Interviewer: The target is a putative acetyltransferase from Actinomycetota: MSGDRASSPAGATSSGIAWRNAEPDDAAAVARAIDDWWPGKHMVHAVCPQLFEHLGDTCVLAEREGDLIGFLVGFVSQRMPGTGYVHYAGVRPDCRGLGIGRELYRRFSTAVAGRGCTRLYAETGAWNVESIAFHRRVGFTLQPGDAIVDGLPVHHDSAGVGFDFVVMVKPLVGEGP

The starting antibody Fv, numbered sequentially along each chain, is: VH: EVQLQQSGPELVQPGASVKISCKTSGYSFTGSHMHWVKQSHGKSLEWIGGIYTGNDKTSYKQSFKDKATLTVDKSSSTAYMELNSLTSEDSAVYYCATSSYLYWGQGTLVTVSA VL: DILLTQSPAILSVSPGERVSFSCRASQSVEMYLHWFQQRINGSPRLLIEYAFFRVSGIPSRFSGSGSGTDFTLTINSVESEDIADYYCQQRYSEVHTFGSGTKLEIK

Co-folded model of the target and the binder:
Amino acid sequence: MSGDRASSPAGATSSGIAWRNAEPDDAAAVARAIDDWWPGKHMVHAVCPQLFEHLGDTCVLAEREGDLIGFLVGFVSQRMPGTGYVHYAGVRPDCRGLGIGRELYRRFSTAVAGRGCTRLYAETGAWNVESIAFHRRVGFTLQPGDAIVDGLPVHHDSAGVGFDFVVMVKPLVGEGP
Amino acid sequence: EVQLQQSGPELVQPGASVKISCKTSGYSFTGSHMHWVKQSHGKSLEWIGGIYTGNDKTSYKQSFKDKATLTVDKSSSTAYMELNSLTSEDSAVYYCATSSYLYWGQGTLVTVSA
Amino acid sequence: DILLTQSPAILSVSPGERVSFSCRASQSVEMYLHWFQQRINGSPRLLIEYAFFRVSGIPSRFSGSGSGTDFTLTINSVESEDIADYYCQQRYSEVHTFGSGTKLEIK
């Protein structure tokens, strides 16, 4: 009989990051994280328990030692056929550079592709150059807009009056159905 | 359970400095803000400043920028606040609190005597 | 800094009465207004966050309402354990501020 060597728990990554879908009870923790990680951005309205109750199977949480370190709130767009929409996503500032953002988007891609989506759609403010660079690295391309701001194609007032958003799209590639 | 245990009362002379500790347990210390709050006798709560334990970035209320210095020791999960050039106006209870203010220390009384 | 004005300074009510605490901000803080209870010799205790949301473990007799500049904390039926000072706090700004407080007395 061979003895077992000590090993990591089943399902754990080498980094110790646990991945799961959001549940309604996660809304408070995500809201607190948004305020803590980005003070003054006023984005708490981006989450609520009902959103996770009805759309949670396409919302991804990353945890380490029970602490939230990343999230992606997204869902299948009803108005844009075959489109997975990224509503809001973030990585705890001191956990950046660990591939968490890329893995959040990979898991979202898998979830919406299984629901018949053929592309991802995301938006960000033109000022958010780090987000734009991140999206390009994970395969998004900037879409034509109705104006150019600092060399970027923007959609004037696209997320409300006074907001110029960069629209980014990524095709979901894979073997056909 | 989450606990924030502050250092004990301080009786100090004007012009001195004091360093208050806030030792934490029951949660992951790194990657969240710690806030410090002053409460003078019979008065309201006053935010002093906060420190992000992930990269040590600090912010201060303007009136405390030259009074308080916030630091952390990640290895002991302890936050510190140093108050310098103490006057009688600095006599108060000082609290540490977690980023959402769900958890508070028990308070540290600082008394500056003539 | 965003000024929070609490009124009245003292509320004196009988057990079982409904009581409301007022907090007014000098500019809109949207929903970023929170309520604390502080009993004598105690640390502040968070009751309500984001104007409406009762913290886990807080009795259902506590509720919050309002947005923008005018906010209310309500105790539907006051109990003797509710004797305390009550503070509002805003976190809309990176500089956090508290109101001057309202003392609740039971007669």
């Amino acid at each position: 009989m061979s003895g077992d060597r000590a090993s990591s728990p089943a399902g754990a990554t080498s980094s110790g990051i646990a991945w799961r879908n959001a549940e309604p009870d996660d809304a408070a923790a995500v809201a607190r994280a948004i305020d803590d990680w980005w003070p003054g951005k006023h984005m708490v309205h981006a989450v609520c328990p009902q959103l996770f109750e009805h759309l949670g199977d396409t919302c991804v949480l990353a945890e380490r030692e029970g602490d939230l370190i990343g999230f992606l709130v997204g869902f299948v767009s009803q108005r844009m056929p075959g489109t997975g929409y990224v509503h809001y996503a973030g990585v705890r500032p001191d956990c950046r550079g660990l591939g968490i953002g890329r893995e959040l988007y990979r898991r979202f891609s898998t979830a919406v592709a299984g629901r018949g989506c053929t592309r991802l759609y995301a938006e960000t403010g033109a000022w958010n150059v780090e987000s734009i660079a991140f999206h390009r690295r994970v395969g998004f391309t900037l879409q034509p807009g109705d104006a150019i701001v600092d060399g970027l194609p923007v959609h004037h007032d696209s997320a409300g009056v006074g907001f110029d958003f960069v629209v980014m799209v990524k095709p979901l590639v894979g073997e056909g159905p | 359970e989450v606990q924030l245990q502050q250092s004990g009362p301080e009786l100090v002379q004007p012009g001195a400095s004091v360093k208050i500790s806030c030792k934490t347990s029951g949660y992951s210390f790194t990657g969240s803000h710690m806030h410090w709050v002053k409460q003078s006798h019979g008065k309201s709560l006053e935010w002093i400043g906060g420190i992000y334990t992930g990269n040590d970035k600090t912010s201060y209320k303007q009136s405390f920028k030259d009074k308080a210095t916030l630091t952390v020791d990640k290895s002991s999960s302890t936050a510190y606040m140093e108050l310098n050039s103490l006057t009688s106006e600095d006599s108060a209870v000082y609290y540490c609190a977690t980023s959402s203010y769900l958890y508070w220390g028990q308070g540290t009384l600082v008394t500056v005597s003539a | 800094d965003i000024l929070l004005t609490q009124s009245p300074a003292i509320l004196s009510v009988s057990p079982g009465e409904r009581v409301s605490f007022s907090c007014r901000a000098s500019q809109s803080v949207e929903m970023y207004l929170h309520w604390f209870q502080q009993r004598i010799n105690g640390s502040p205790r968070l009751l309500i966050e984001y104007a409406f949301f009762r913290v886990s473990g807080i009795p259902s007799r506590f509720s919050g309402s309002g947005s923008g500049t005018d906010f209310t904390l309500t105790i539907n039926s006051v109990e003797s354990e509710d004797i305390a000072d009550y503070y509002c706090q805003q976190r809309y700004s990176e500089v956090h501020t508290f109101g001057s407080g309202t003392k609740l007395e039971i007669k």

Designer: All structures and outcomes here are predictions, with no measured affinities behind them.

Interviewer: What does the first trial, VH H33F, do?

Designer: Predicted binding is far weaker. VH His33, in CDR-H1, hydrogen bonds to the target's Asp36 at both side chain and backbone. With phenylalanine, the complex cannot be modelled reliably. Its ring has no polar atoms, so it probably leaves that aspartate without a partner.

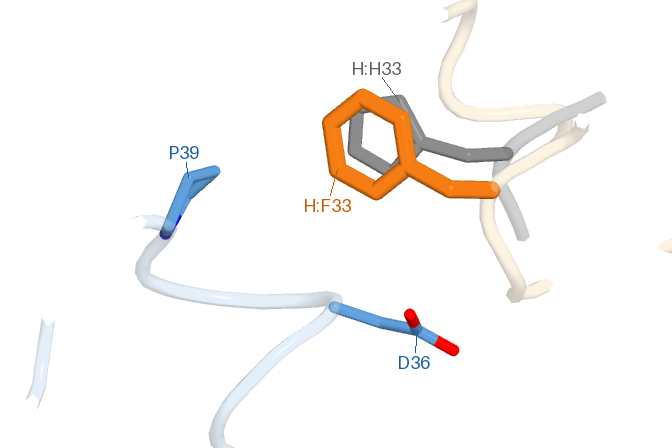
VH H33F beside target Asp36 and Pro39, with the old side chain gray, the new one orange and target residues blue. Only one of the repeated predictions is pictured each time, with dashes for its possible hydrogen bonds; the discussion ignores those that don't recur across predictions.

Interviewer: How about VH G54A + VL Y50R?

Designer: That is a poorer predicted binder, with an uncertain pose. VH Gly54, in CDR-H2, only grazes the target's Asp94. VL Tyr50, in CDR-L2, hydrogen bonds to target Asp35 and lies against it and Val44. Arginine may be a poor substitute for that flat ring, but the swaps cannot be judged separately.

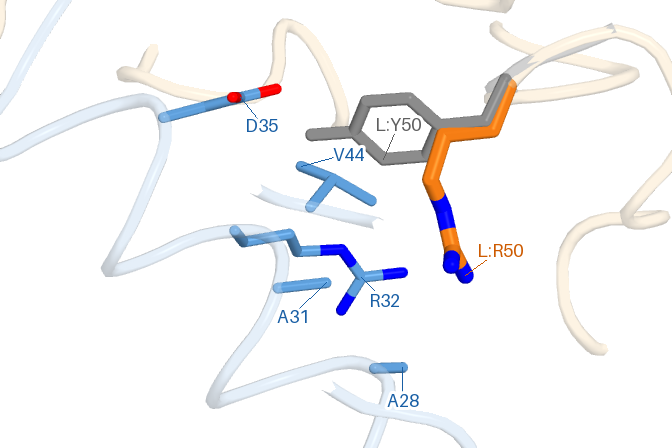
VL Y50R laid onto the parent's pose, near target Arg32, Asp35 and Val44.

Interviewer: And VH G54F alone?

Designer: It is predicted to bind better and becomes the parent sequence. Phenylalanine rests against the target's Asp94, plausibly covering surface that glycine leaves bare. Hydrogen bonds shift too: VH Tyr52 loses its bond to Asp94 and VH His33 its bond to the backbone of target Asp36, while VH Ser99 gains one to Asp36.

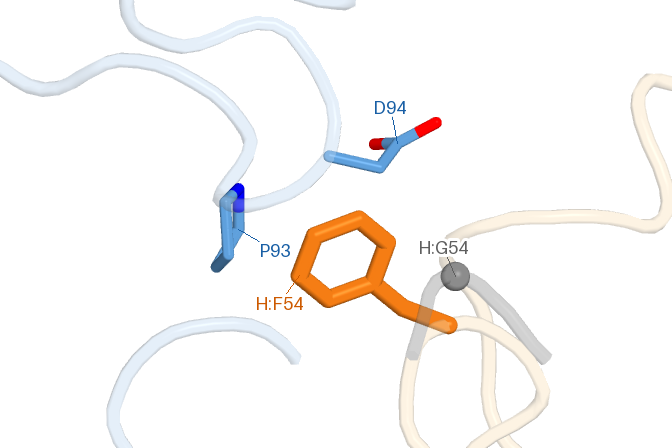
VH G54F with target Pro93 and Asp94.

Interviewer: What happens with VH G31S + VH F54M?

Designer: The pair is inferior by the score. In CDR-H1, VH Ser31 presses on the target's Arg92 and Asp94, which glycine only brushes, while VH Met54 leans on target Pro93 instead of Asp94. Losing the rigid ring or crowding the glycine site could be responsible.

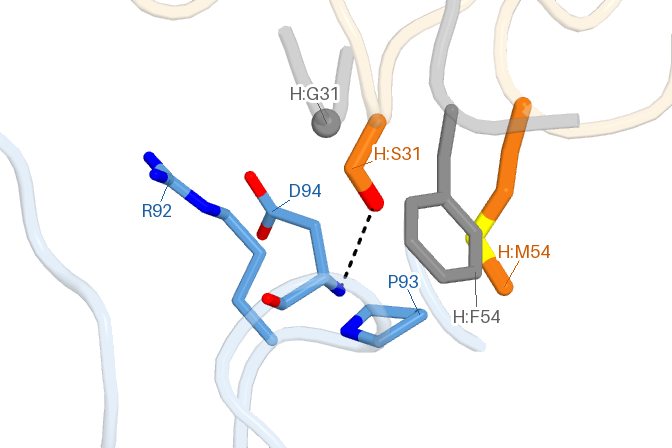
VH G31S + VH F54M with target Arg92, Pro93 and Asp94.

Interviewer: What about VH S100T, in CDR-H3?

Designer: It is expected to reduce affinity. Threonine sits against the target's Arg32 just as serine does, and nearby VL Glu49 gains contact with that arginine. VH Ser28 trades packing for a hydrogen bond at target Asp67. None of this clearly explains the decline.

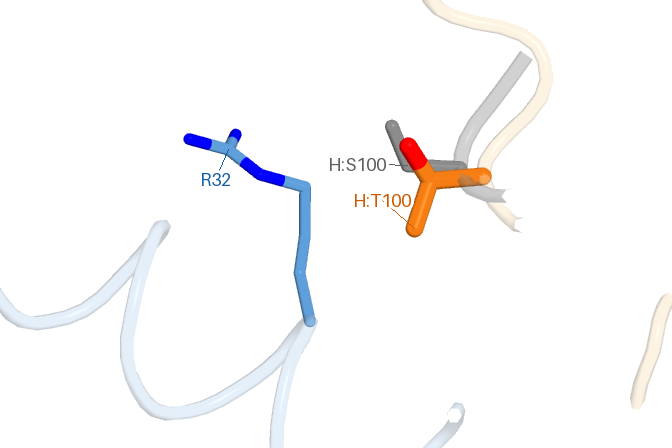
VH S100T next to target Arg32.

Interviewer: How does VH T30N + VL E49Q fare?

Designer: It is a much poorer predicted binder, and no dependable pose emerges. In the parent, the backbone of VH Thr30 hydrogen bonds to the target's Arg92, and VL Glu49, a framework residue, forms a salt bridge with target Arg32. Glutamine keeps the shape but removes the charge, a likely cost, although the VH swap may contribute.

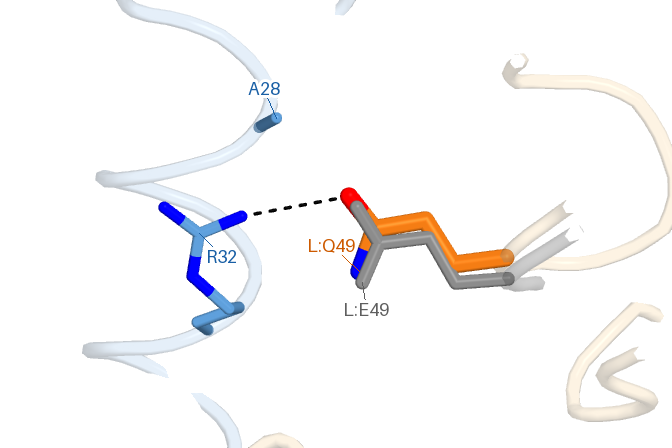
VL E49Q with target Ala28 and Arg32.

Interviewer: What comes of VH S32N?

Designer: Predicted binding is weaker. This CDR-H1 serine lightly touches the target's Asp36, and asparagine touches target Arg92 just as lightly. Such faint contacts explain little; perhaps the loop prefers a small residue beside VH His33.

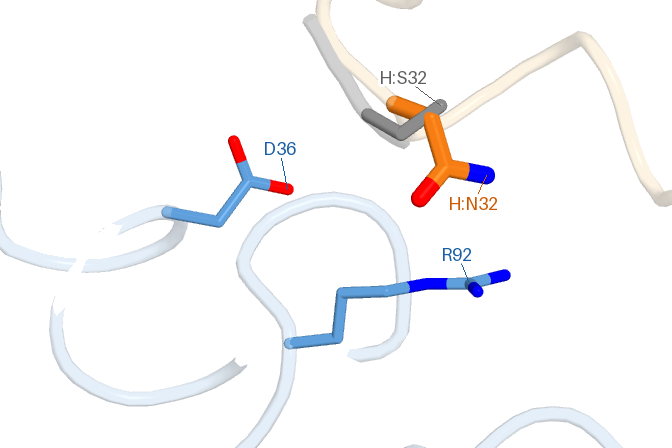
VH S32N with target Asp36 and Arg92.

Interviewer: And VL Y92R, in CDR-L3?

Designer: It is predicted to bind far worse. VL Tyr92 lies against the target's His42 and hydrogen bonds to it through its own backbone. With arginine, the model finds no convincing placement for the antibody. A flexible, charged chain seems ill suited to replace a ring at this histidine.

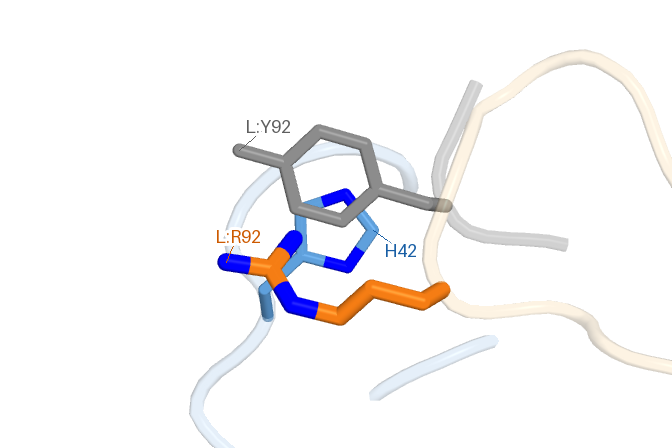
VL Y92R beside target His42.

Interviewer: What does VH T30Y + VL Y50K give?

Designer: A far inferior design by the score, with no trustworthy pose. VH Thr30 is the residue whose backbone meets the target's Arg92, and VL Tyr50 now covers target Ala31, Asp35 and Val44. Lysine could in principle pair with Asp35, but would lose the ring's broad surface. Bulk at VH position 30 could also be the trouble.

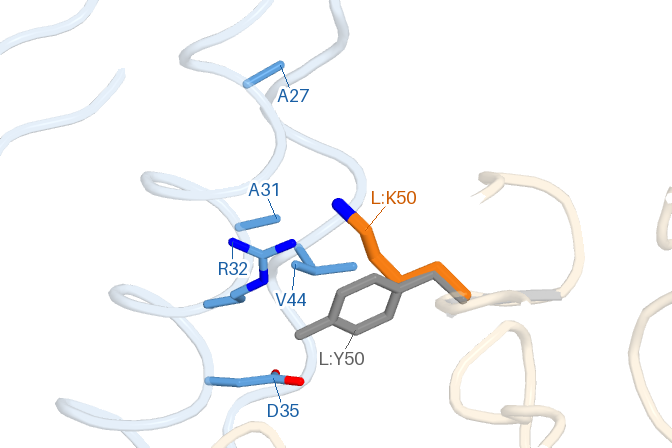
VL Y50K laid onto the parent's pose, near target Ala31, Asp35 and Val44.

Interviewer: What about VH N55D + VL V95P?

Designer: Predicted binding is stronger, and both swaps enter the parent sequence. Neither position, in CDR-H2 and CDR-L3 respectively, keeps steady contact with the target before or after. VH His33 regains its bond to the backbone of target Asp36, while VL Tyr32 and VL Tyr50 lose some packing. The benefit may come through loop shape, since proline restricts the backbone, but neither swap can claim it alone.

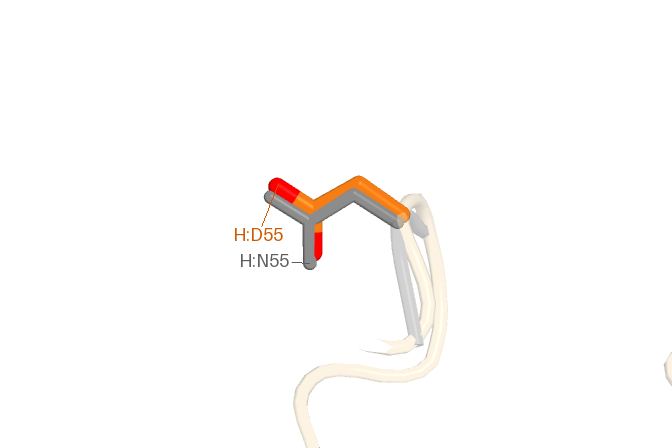
VH N55D, with no target residue close enough to be drawn.

Interviewer: How does VH S32D + VL E49W turn out?

Designer: It is expected to reduce affinity sharply, and the pose is unresolved. Tryptophan cannot reproduce the salt bridge from VL Glu49 to the target's Arg32. Aspartate also puts a negative charge where VH Ser32 grazes target Asp36. Either could be costly.

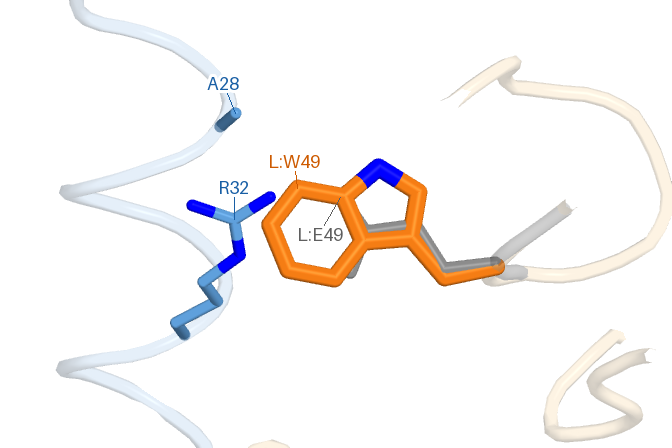
VL E49W laid onto the parent's pose, near target Ala28 and Arg32.

Interviewer: And VH G31D + VL Y32M?

Designer: This variant is predicted to bind much worse, without a reliable pose. VL Tyr32, in CDR-L1, hydrogen bonds to the backbone of the target's His42, Met43 and Val44, and methionine has no hydroxyl to offer. VH Gly31 sits close to target Asp36 and Asp94, which might repel a new aspartate. Their shares of the loss are unknown.

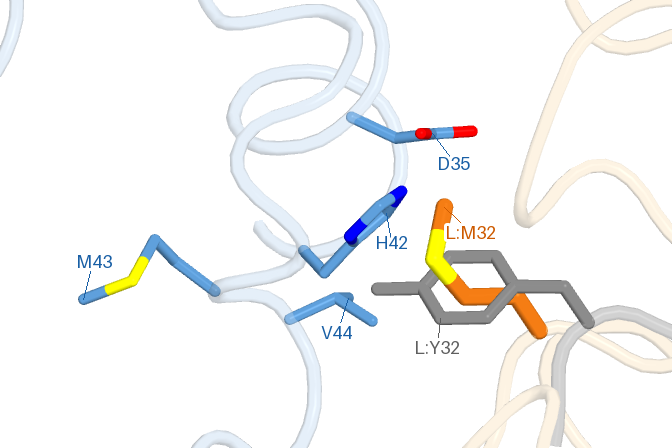
VL Y32M with target Asp35, His42, Met43 and Val44.

Interviewer: What does VH T53P do?

Designer: It makes a better predicted binder and is carried into the parent sequence. Neither threonine nor proline steadily touches the target from this CDR-H2 position. However, VH Thr30 gains a hydrogen bond to target Asp94 and VL Tyr32 settles against target Asp35 again, though VH His33 loses its bond to the backbone of target Asp36. Proline may hold the loop carrying VH Phe54 in a useful shape.

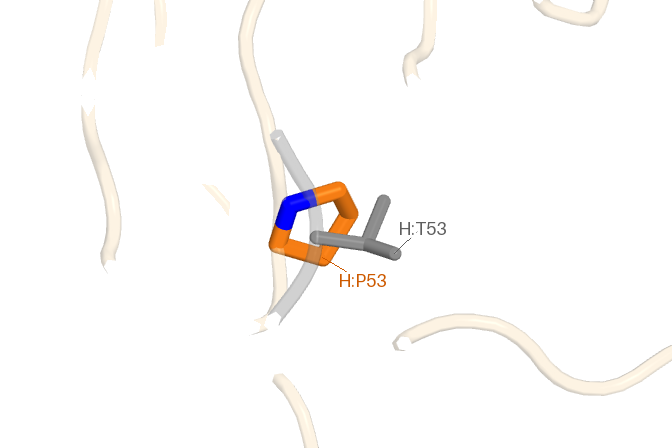
VH T53P, with no target residue near enough to be shown.

Interviewer: How about VL F53I + VL Y92L?

Designer: The result is inferior by the score. In CDR-L2, faint contact from VL Phe53 to the target's Pro49 gives way to equally faint contact from isoleucine to target Ala28. VL Leu92 keeps both the backbone hydrogen bond and the packing at target His42. The contacts offer no clear cause, though either lost ring might matter.

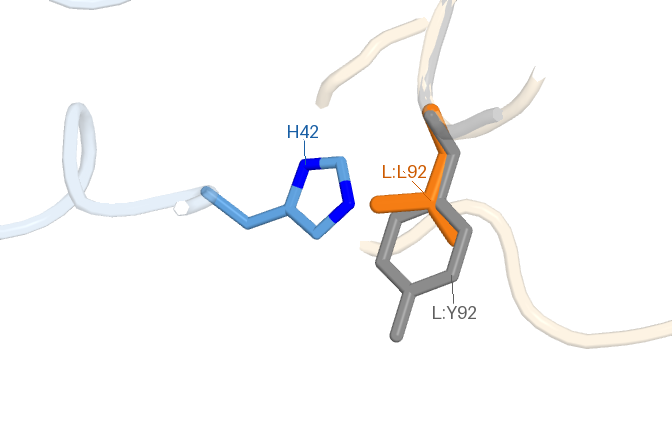
VL Y92L beside target His42.

Interviewer: What happens with VH F54R?

Designer: Predicted binding is much weaker. Arginine lies against the target's Pro93 and Asp94, as phenylalanine now does, but forms no salt bridge, and VH Thr30 loses its packing on Asp94. That small change hardly accounts for the drop. I infer that this patch prefers a nonpolar ring, despite its acidic residue.

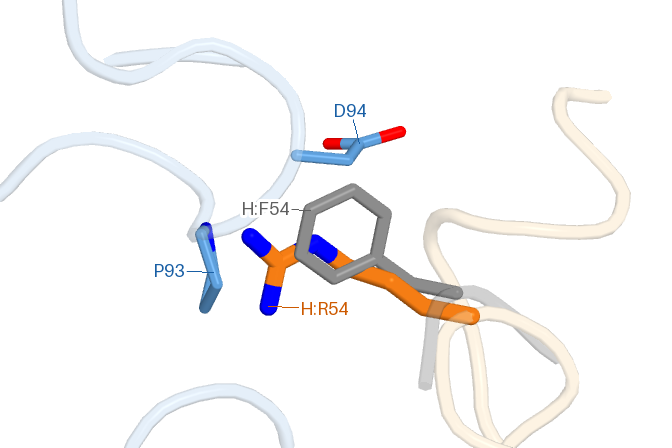
VH F54R with target Pro93 and Asp94.

Interviewer: And VH Y27V + VH S100Q?

Designer: Predicted binding is about the same, so the parent sequence stays. Tyrosine and valine at VH position 27, in CDR-H1, both just skim the target's Asp67. VH Gln100 reaches beyond target Arg32 to Asp35 and Asp36, but VH Ser99 loses its hydrogen bond and packing at Asp36. The gains and losses may cancel.

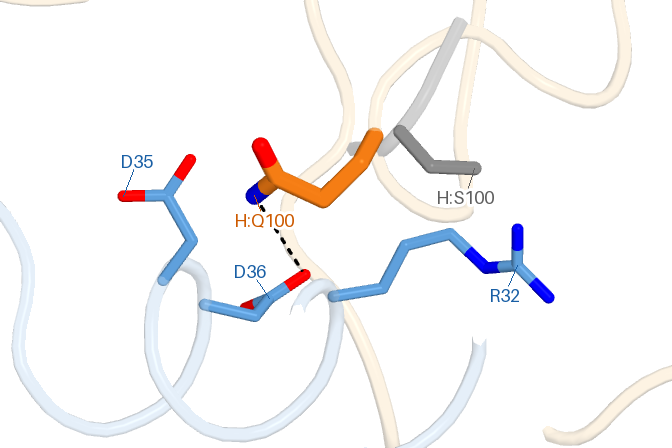
VH S100Q with target Arg32, Asp35 and Asp36.

Interviewer: What does VL Y92N give?

Designer: A poorer predicted binder. Asparagine retains the backbone hydrogen bond to the target's His42 but loses tyrosine's packing against it. Together with the arginine and leucine results, this suggests that the aromatic side chain contributes beyond that backbone bond.

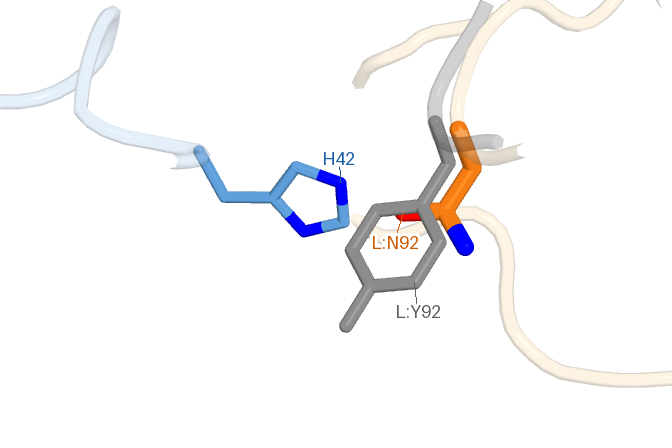
VL Y92N beside target His42.

Interviewer: Which design is best overall?

Designer: The one carrying VH T53P + VH G54F + VH N55D + VL V95P. It is predicted to bind far better than the start, with a confidently modelled interface. Its sequence is: VH: EVQLQQSGPELVQPGASVKISCKTSGYSFTGSHMHWVKQSHGKSLEWIGGIYPFDDKTSYKQSFKDKATLTVDKSSSTAYMELNSLTSEDSAVYYCATSSYLYWGQGTLVTVSA VL: DILLTQSPAILSVSPGERVSFSCRASQSVEMYLHWFQQRINGSPRLLIEYAFFRVSGIPSRFSGSGSGTDFTLTINSVESEDIADYYCQQRYSEPHTFGSGTKLEIK

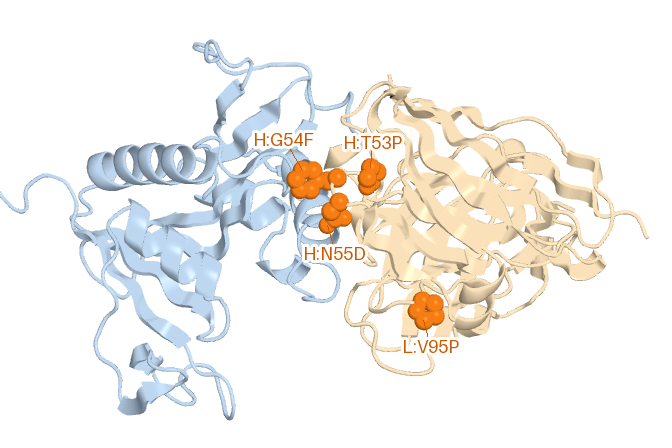
The whole final complex, with the target pale blue, the binder pale orange and side chains that differ from the start as orange spheres.

Interviewer: What does this target want from a binder?

Designer: The predictions favor hydrogen bonding side chains at VH His33 and VH Ser99 for the target's Asp36, and an acid at VL Glu49 for target Arg32, which VH Ser100 also touches. They favor tyrosines at VL positions 32, 50 and 92, combining packing and hydrogen bonds around target Asp35 and His42 through Val44. The evidence for VL positions 32, 49 and 50 comes only from paired swaps.

At the target's Pro93 and Asp94, they favor the ring of VH Phe54, alongside VH Tyr52 and VH Thr30, while VH Ser28 hydrogen bonds to target Asp67 and Arg92. Prolines just outside the contact surface also look useful, most clearly at VH position 53.

They argue against replacing the contacting rings with arginine or lysine, even near an aspartate, against removing the polar atoms at VH position 33, and against enlarging VH Ser32 or, more tentatively, VH Gly31.